Researcher: How does an antibody grip a surface where small hydrophobic patches lie among acidic and basic side chains? Covering the patches means stripping water from nearby charges. The target is an HPr-rel-A system PqqD family peptide chaperone from Sphingomonas.

Target sequence: MAPLPHFRAEPYAVHPVIATADDMTLLFHRASGETHLLAAPMPDMLELLGEAPDTAAGLTARLCDRLGIAVDEEAGTVVSHRLAELEAAGLVWRD

Starting antibody Fv: VH: QVQLVESGGGLVQPGGSLRLSCAASGLTISRQDMNWVRQAPGKGLEWVSVIFKSGNTNYADSVKGRFTISRHNSKNTLYLEMNSLRPEDTAVYYCARLNKLFKYAMDVWGQGTTVTVSS VL: DIQLTQSPSSLSASVGDRVTITCQASQDIKKFLNWYQQKPGKAPKLLIYDASRLRTGVPSRFSASGSGTDFTFTISSLQPEDIATYYCQHGHFGSSSPVTFGGGTKVEIK

Folding the sequences together gives this model.
Amino acid sequence: MAPLPHFRAEPYAVHPVIATADDMTLLFHRASGETHLLAAPMPDMLELLGEAPDTAAGLTARLCDRLGIAVDEEAGTVVSHRLAELEAAGLVWRD
Amino acid sequence: QVQLVESGGGLVQPGGSLRLSCAASGLTISRQDMNWVRQAPGKGLEWVSVIFKSGNTNYADSVKGRFTISRHNSKNTLYLEMNSLRPEDTAVYYCARLNKLFKYAMDVWGQGTTVTVSS
Amino acid sequence: DIQLTQSPSSLSASVGDRVTITCQASQDIKKFLNWYQQKPGKAPKLLIYDASRLRTGVPSRFSASGSGTDFTFTISSLQPEDIATYYCQHGHFGSSSPVTFGGGTKVEIK
Repeated sequence: MAPLPHFRAEPYAVHPVIATADDMTLLFHRASGETHLLAAPMPDMLELLGEAPDTAAGLTARLCDRLGIAVDEEAGTVVSHRLAELEAAGLVWRD
Repeated sequence: QVQLVESGGGLVQPGGSLRLSCAASGLTISRQDMNWVRQAPGKGLEWVSVIFKSGNTNYADSVKGRFTISRHNSKNTLYLEMNSLRPEDTAVYYCARLNKLFKYAMDVWGQGTTVTVSS
Repeated sequence: DIQLTQSPSSLSASVGDRVTITCQASQDIKKFLNWYQQKPGKAPKLLIYDASRLRTGVPSRFSASGSGTDFTFTISSLQPEDIATYYCQHGHFGSSSPVTFGGGTKVEIK
């Protein structure tokens, strides 16, 4: 059985945050030179991974706890889709 | 199981007041973005108000200044205080959770409570 | 404020027919659009979120697509239990944006 991948992000201090409004974050990604407009739950996901890397399942549990939402298979599916989007944007990577 | 149960509806005369309650189980009201949505007889869904996790509130123009959304964290209950009621406020009132994980969809709804405003 | 215009307001179709409902936003809302089913006398039920993602337990005959201003909801093969009114909904951006619903589309069997 292969070990599950751990996803990582830089702490927010590494990425200049240009603006926030409720659950929207305008973030400048220094390495790529791109500006990202991130909707919930992506800013929370980046913050959590910046504090400690985790598997998709572990991140789902931490995110659901922060949002006050029950952990279930559907939440895991949504988190996996958001991780793929963040990974494609270069904001998250796996080891 | 997440459940929302509305109560407090009834018949009230124009200009009257009413307070609706929404009791939650399986979720913590103070950690959610909670909404009231109404539906007049034979009509579509109309958003009424939101209280965000932060405590910030917002209202539809049609109710602004007359309705107040609030919550009681230790009772795990959402409220809608309705004043200066008009016949056009007649509707089934639902409470619903706005879920940030699902791009601000309302994934949990109560079954509604009926408010009738008539003389 | 964002307005959502659903079309048609009602339709009748036969069992097995493909049903298409559209929702048009007054401005670019990216993929922040969701779809609900409401059966008579019941609360709305979330079917699709994020413009195209099916909720767990929703039958695969339901689908949706779109981004920006033009969105489509489809029932590939209408079943008797699909008699309902369908609503599109936009969630807010920022602290002051309201939740907005489309006007609804009533679907009936011929």

Modeller: Every structure and binding effect here is computed, so each is a presumably reasonable guess and not a measurement. Binder residues carry VH or VL, and numbering is sequential along each chain.

Researcher: What happens with VH K53->E / VH L101->Q, in CDR-H2 and CDR-H3?

Modeller: This candidate is predicted to diminish binding greatly, so the starting design remains the baseline. There, VH K53 hydrogen-bonds to the backbone of target R66, and VH L101 rests against target I69, A75 and V78. The candidate cannot be placed reliably. A polar glutamine plausibly suits that hydrophobic patch poorly, but either substitution could be responsible.

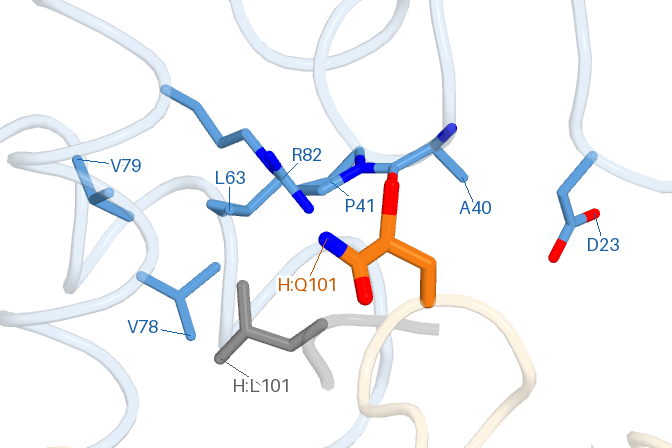
VH L101->Q near target L63, V78 and R82, with the old side chain gray, the new one orange and target residues blue. In every panel, a dashed line is a polar contact in that particular model; some don't hold up in repeat predictions, and the text doesn't count them.

Researcher: And VH K100->E / VL R55->H, in CDR-H3 and CDR-L2?

Modeller: The pair is predicted to diminish binding and is dropped. VH K100 forms a salt bridge with target D23, whereas glutamate loses it and sits near the negative target D44. VL H55 offers target E74 a hydrogen bond in place of arginine's salt bridge. Each substitution removes positive charge facing an acid, so both may contribute.

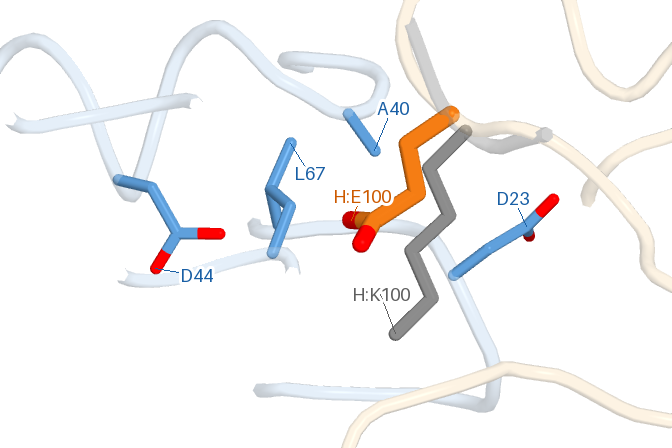
VH K100->E with target D23, A40, D44 and L67.

Researcher: What about the framework substitution VL Y49->G?

Modeller: Predicted binding is about the same, and the baseline stays. Glycine gives up tyrosine's packing against target V78, but VL R53 now reaches target V78 and E74, which may compensate.

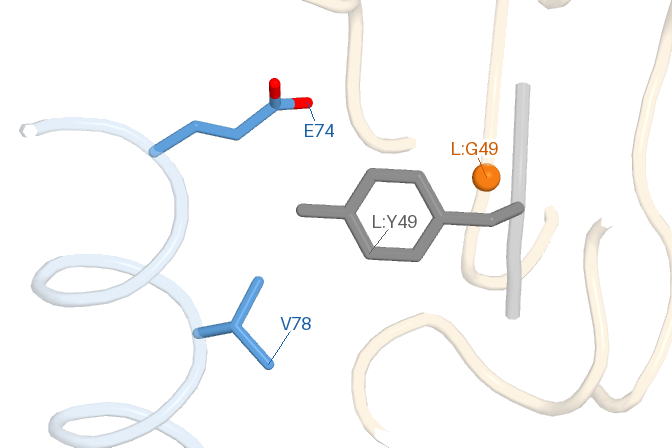
VL Y49->G with target E74 and V78.

Researcher: How does VL F32->I in CDR-L1 fare?

Modeller: It is predicted to boost binding and becomes the baseline. Phenylalanine lies against target A39, while isoleucine has no lasting contact. Elsewhere, VH F52, S54 and N56 engage target D22, although VH R31 loses its salt bridge to target D65. The smaller side chain may help indirectly, by letting the Fv settle differently.

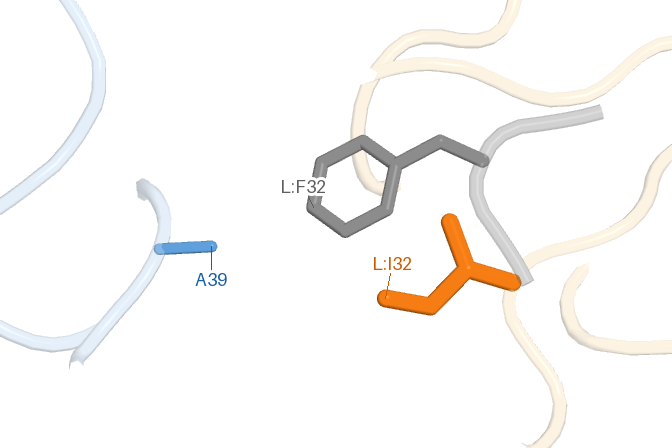
VL F32->I with target A39.

Researcher: What comes of VH F52->L / VL G94->E, in CDR-H2 and CDR-L3?

Modeller: Together they are predicted to diminish binding, so neither is kept. VH F52 packs against target D22, which leucine only grazes, and the hydrogen bonds from VH S54 and N56 to that aspartate disappear. VL G94 skims the same acidic target loop, where a glutamate may be unwelcome. Their effects cannot be separated.

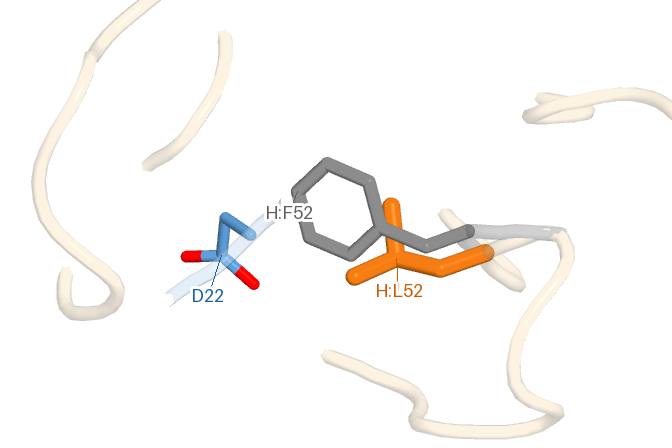
VH F52->L with target D22.

Researcher: And VH F52->Y alone?

Modeller: Predicted binding holds level, and phenylalanine stays. Either ring lies against target D22, so the added hydroxyl appears to offer little.

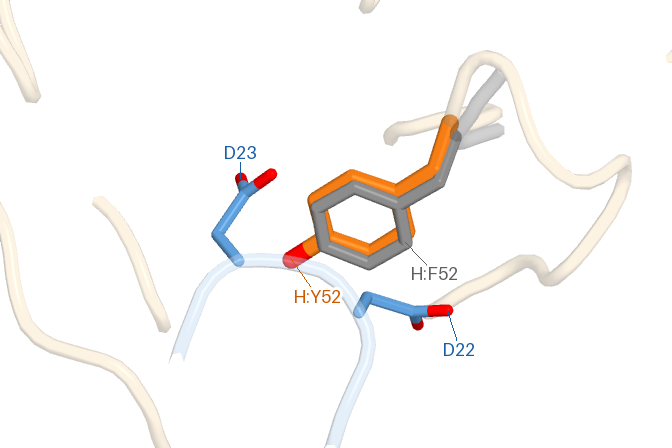
VH F52->Y with target D22 and D23.

Researcher: What does VH K100->F / VH L101->D do in CDR-H3?

Modeller: It is predicted to diminish binding sharply and is discarded. In this baseline, VH K100 lies against target A40 and L67, and VH L101 nestles among target L63, L67, I69 and A75. The candidate's placement is too uncertain to describe contacts. Burying aspartate among hydrocarbons is probably costly, as with the earlier glutamine, though neither candidate changes the leucine alone.

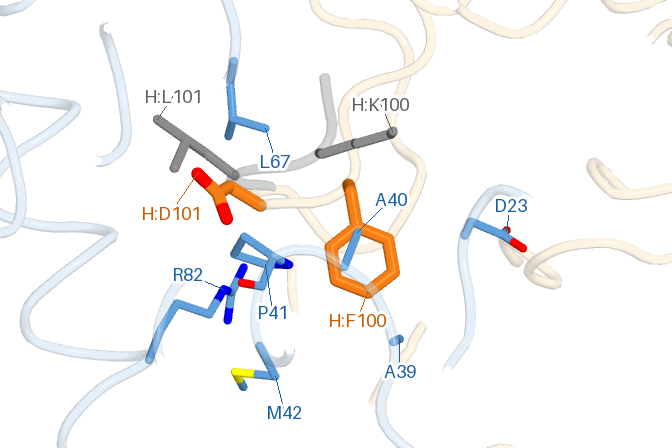
VH K100->F / VH L101->D laid onto the baseline's pose, with target D23, A40, L67 and R82.

Researcher: What about VL R53->L in CDR-L2?

Modeller: Little change in binding is predicted, so the baseline stands. Arginine both hydrogen-bonds to and packs against target H81. Leucine keeps only the packing, suggesting that this hydrogen bond adds little.

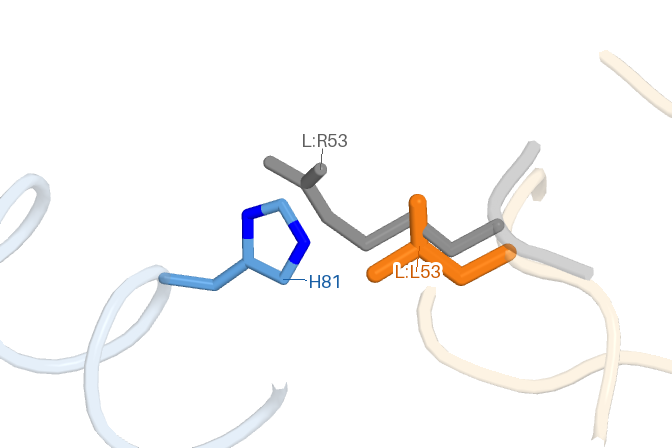
VL R53->L with target H81.

Researcher: And VH K103->A in CDR-H3?

Modeller: This substitution is predicted to boost binding and is carried forward. Lysine forms a salt bridge with target E85 but also presses against the positive target R82. Alanine engages neither, so relief from repulsion may outweigh the lost bridge. Contacts shift elsewhere too: VH R31 regains its bridge to target D65, while VH F52 and S54 loosen their hold on target D22.

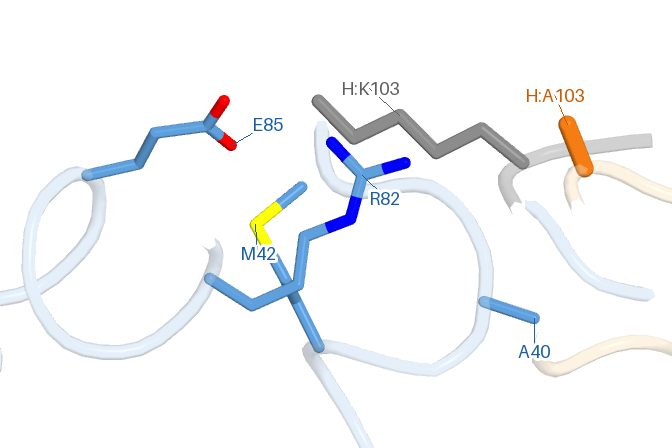
VH K103->A with target A40, M42, R82 and E85.

Researcher: How does VL R55->S in CDR-L2 compare?

Modeller: Serine is predicted to diminish binding, so arginine stays. Arginine lies along target E74 and forms a salt bridge with it, while serine hardly reaches it. New hydrogen bonds from VL Y49 and T56 to that glutamate apparently cannot replace the long, charged side chain.

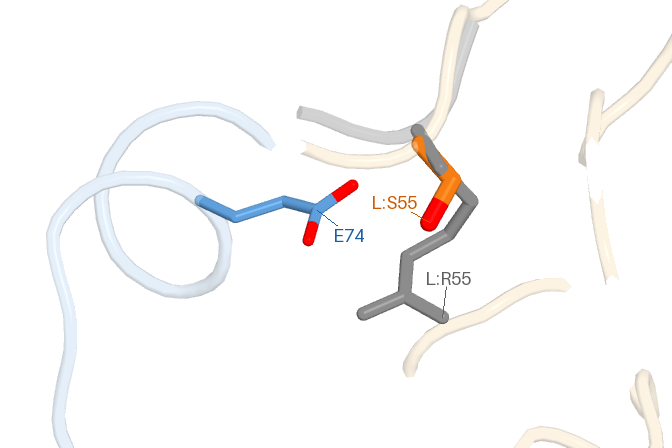
VL R55->S with target E74.

Researcher: What follows from VL F93->G in CDR-L3?

Modeller: It is predicted to boost binding and joins the baseline. The phenylalanine only brushes target D22, and glycine has no persistent contact. Meanwhile, VH K100 gains packing against target L67, VH Y104 a hydrogen bond to target D23, and VL Y49 one to target E74. Removing a bulky, underused ring may let other parts of the Fv seat better.

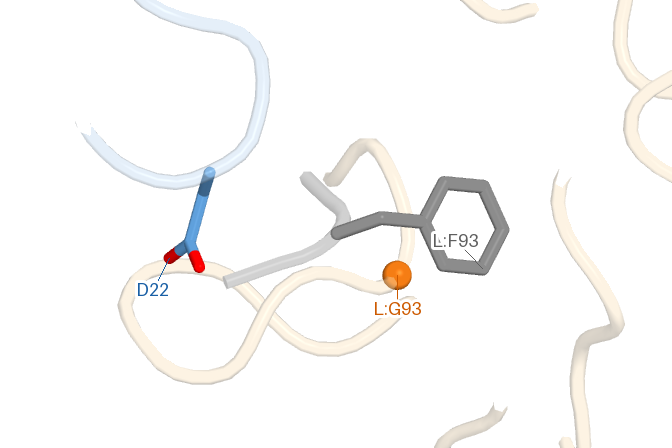
VL F93->G with target D22.

Researcher: And VH Y104->R in CDR-H3?

Modeller: That is predicted to diminish binding, and the baseline is retained. Tyrosine hydrogen-bonds to target D23 and the backbone of target A40, and packs against both and target A39. Arginine forms a salt bridge with target D23 but gives up the alanines, and VH K100 loses its own bridge to that aspartate. The positive side chains may be competing for one partner.

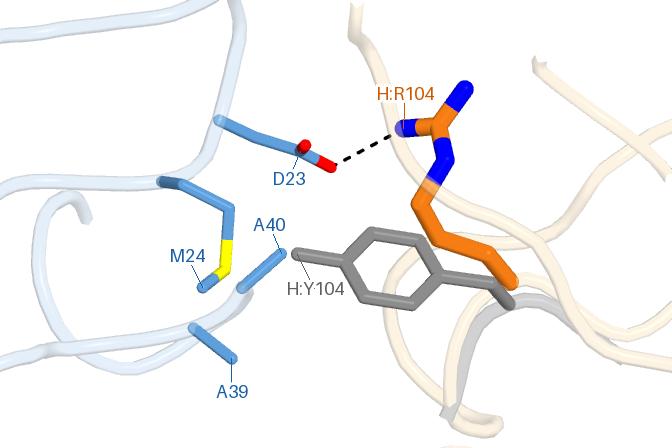
VH Y104->R with target D23, M24, A39 and A40.

Researcher: What does VL R53->S do?

Modeller: It leaves predicted binding essentially unchanged and is not adopted. Serine loses both the hydrogen bond and the packing with target H81, so even the packing seems dispensable.

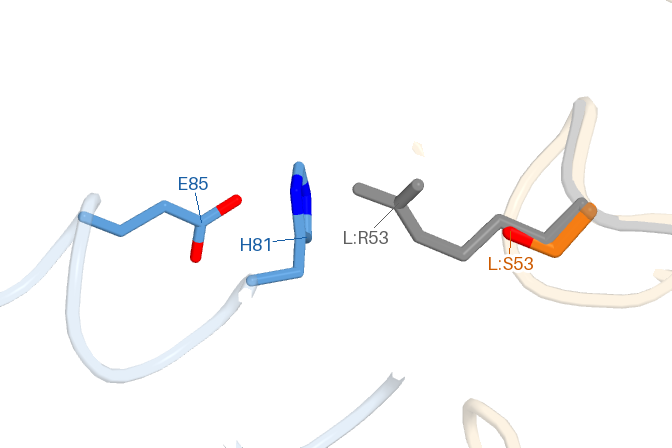
VL R53->S with target H81 and E85.

Researcher: What about VH L98->A / VH Y104->R, both in CDR-H3?

Modeller: The combination is predicted to boost binding and becomes the baseline. Neither leucine nor alanine at VH 98 holds a target contact, and VH R104 only skims target D23 and A40, where tyrosine makes hydrogen bonds. VH K100 switches its salt bridge from target D23 to D44, and VL I32 now packs against target D23 and M24.

Since the arginine alone is unfavorable on the same baseline, the alanine makes the difference in this pairing, perhaps by reshaping the loop. Whether it helps without the arginine is unknown.

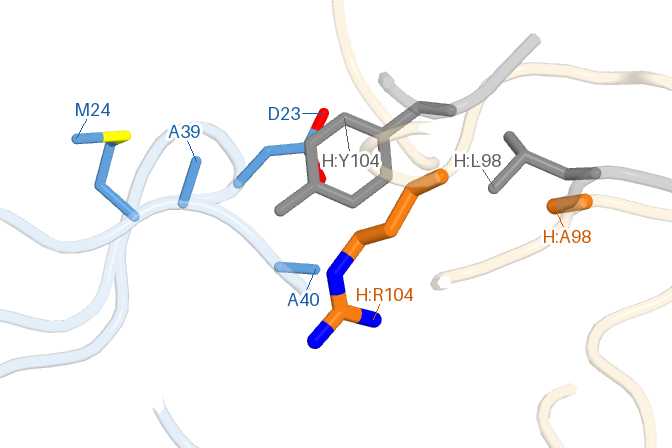
VH L98->A / VH Y104->R with target D23, M24, A39 and A40.

Researcher: How does VH K100->Y fare?

Modeller: Tyrosine is predicted to diminish binding, so lysine stays. The ring keeps the contacts with target A40 and L67 and adds packing against target P41 and D44, but the salt bridge to that aspartate becomes a hydrogen bond. Charge seems to matter more here than extra contact surface.

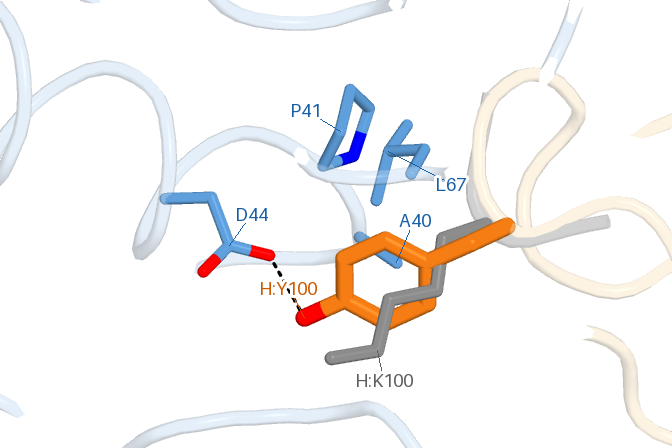
VH K100->Y with target A40, P41, D44 and L67.

Researcher: And VL R53->L on this baseline?

Modeller: Predicted binding is again about the same, and arginine is kept. Leucine packs against target H81, giving up arginine's hydrogen bond there and its salt bridge with target E85. It also removes a positive charge near target R82, so the effects may cancel.

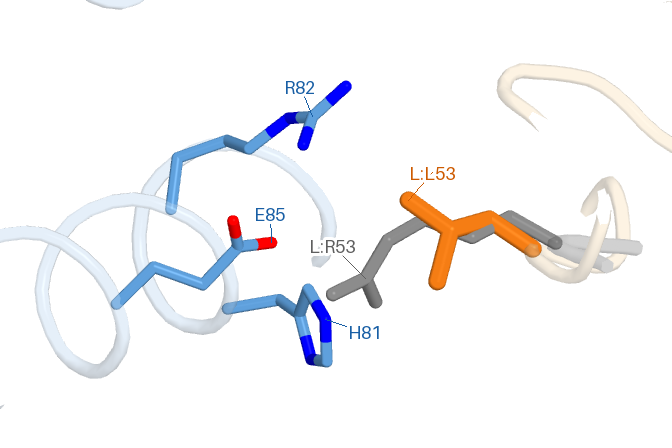
VL R53->L with target H81, R82 and E85.

Researcher: Which design comes out best overall?

Modeller: The one carrying VH L98->A / VH K103->A / VH Y104->R / VL F32->I / VL F93->G. Together these substitutions are predicted to boost binding greatly over the start, and the interface is modelled with confidence.

Final sequence: VH: QVQLVESGGGLVQPGGSLRLSCAASGLTISRQDMNWVRQAPGKGLEWVSVIFKSGNTNYADSVKGRFTISRHNSKNTLYLEMNSLRPEDTAVYYCARANKLFARAMDVWGQGTTVTVSS VL: DIQLTQSPSSLSASVGDRVTITCQASQDIKKILNWYQQKPGKAPKLLIYDASRLRTGVPSRFSASGSGTDFTFTISSLQPEDIATYYCQHGHGGSSSPVTFGGGTKVEIK

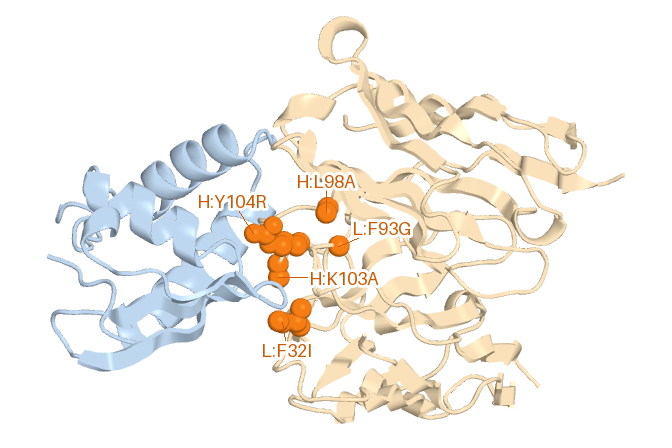
The whole final complex, with the target pale blue, the binder pale orange and side chains that differ from the start as orange spheres.

Researcher: What does this target want from a binder?

Modeller: The predictions favor a hydrophobic center flanked by matched charges. VH L101 and F102 cover the patch around target I69, A75 and V78. Long positive side chains suit VH 100 and VL 55, facing target D44 and E74 respectively. Around them, VL D50 pairs with target R82, VH R31 and Q32 hydrogen-bond to the target backbone, and VL I32 and H92 meet the loop at target D23.

They also favor less bulk at several positions: isoleucine at VL 32, glycine at VL 93, alanine at VH 103, and alanine at VH 98 when paired with VH R104. VL 53 tolerates quite different side chains.

They argue against removing the positive charge at VH 100 or VL 55, crowding target R82 with a lysine at VH 103, and introducing VH R104 alone. Polar or acidic residues at VH 101 also look best avoided, although that inference rests on paired substitutions.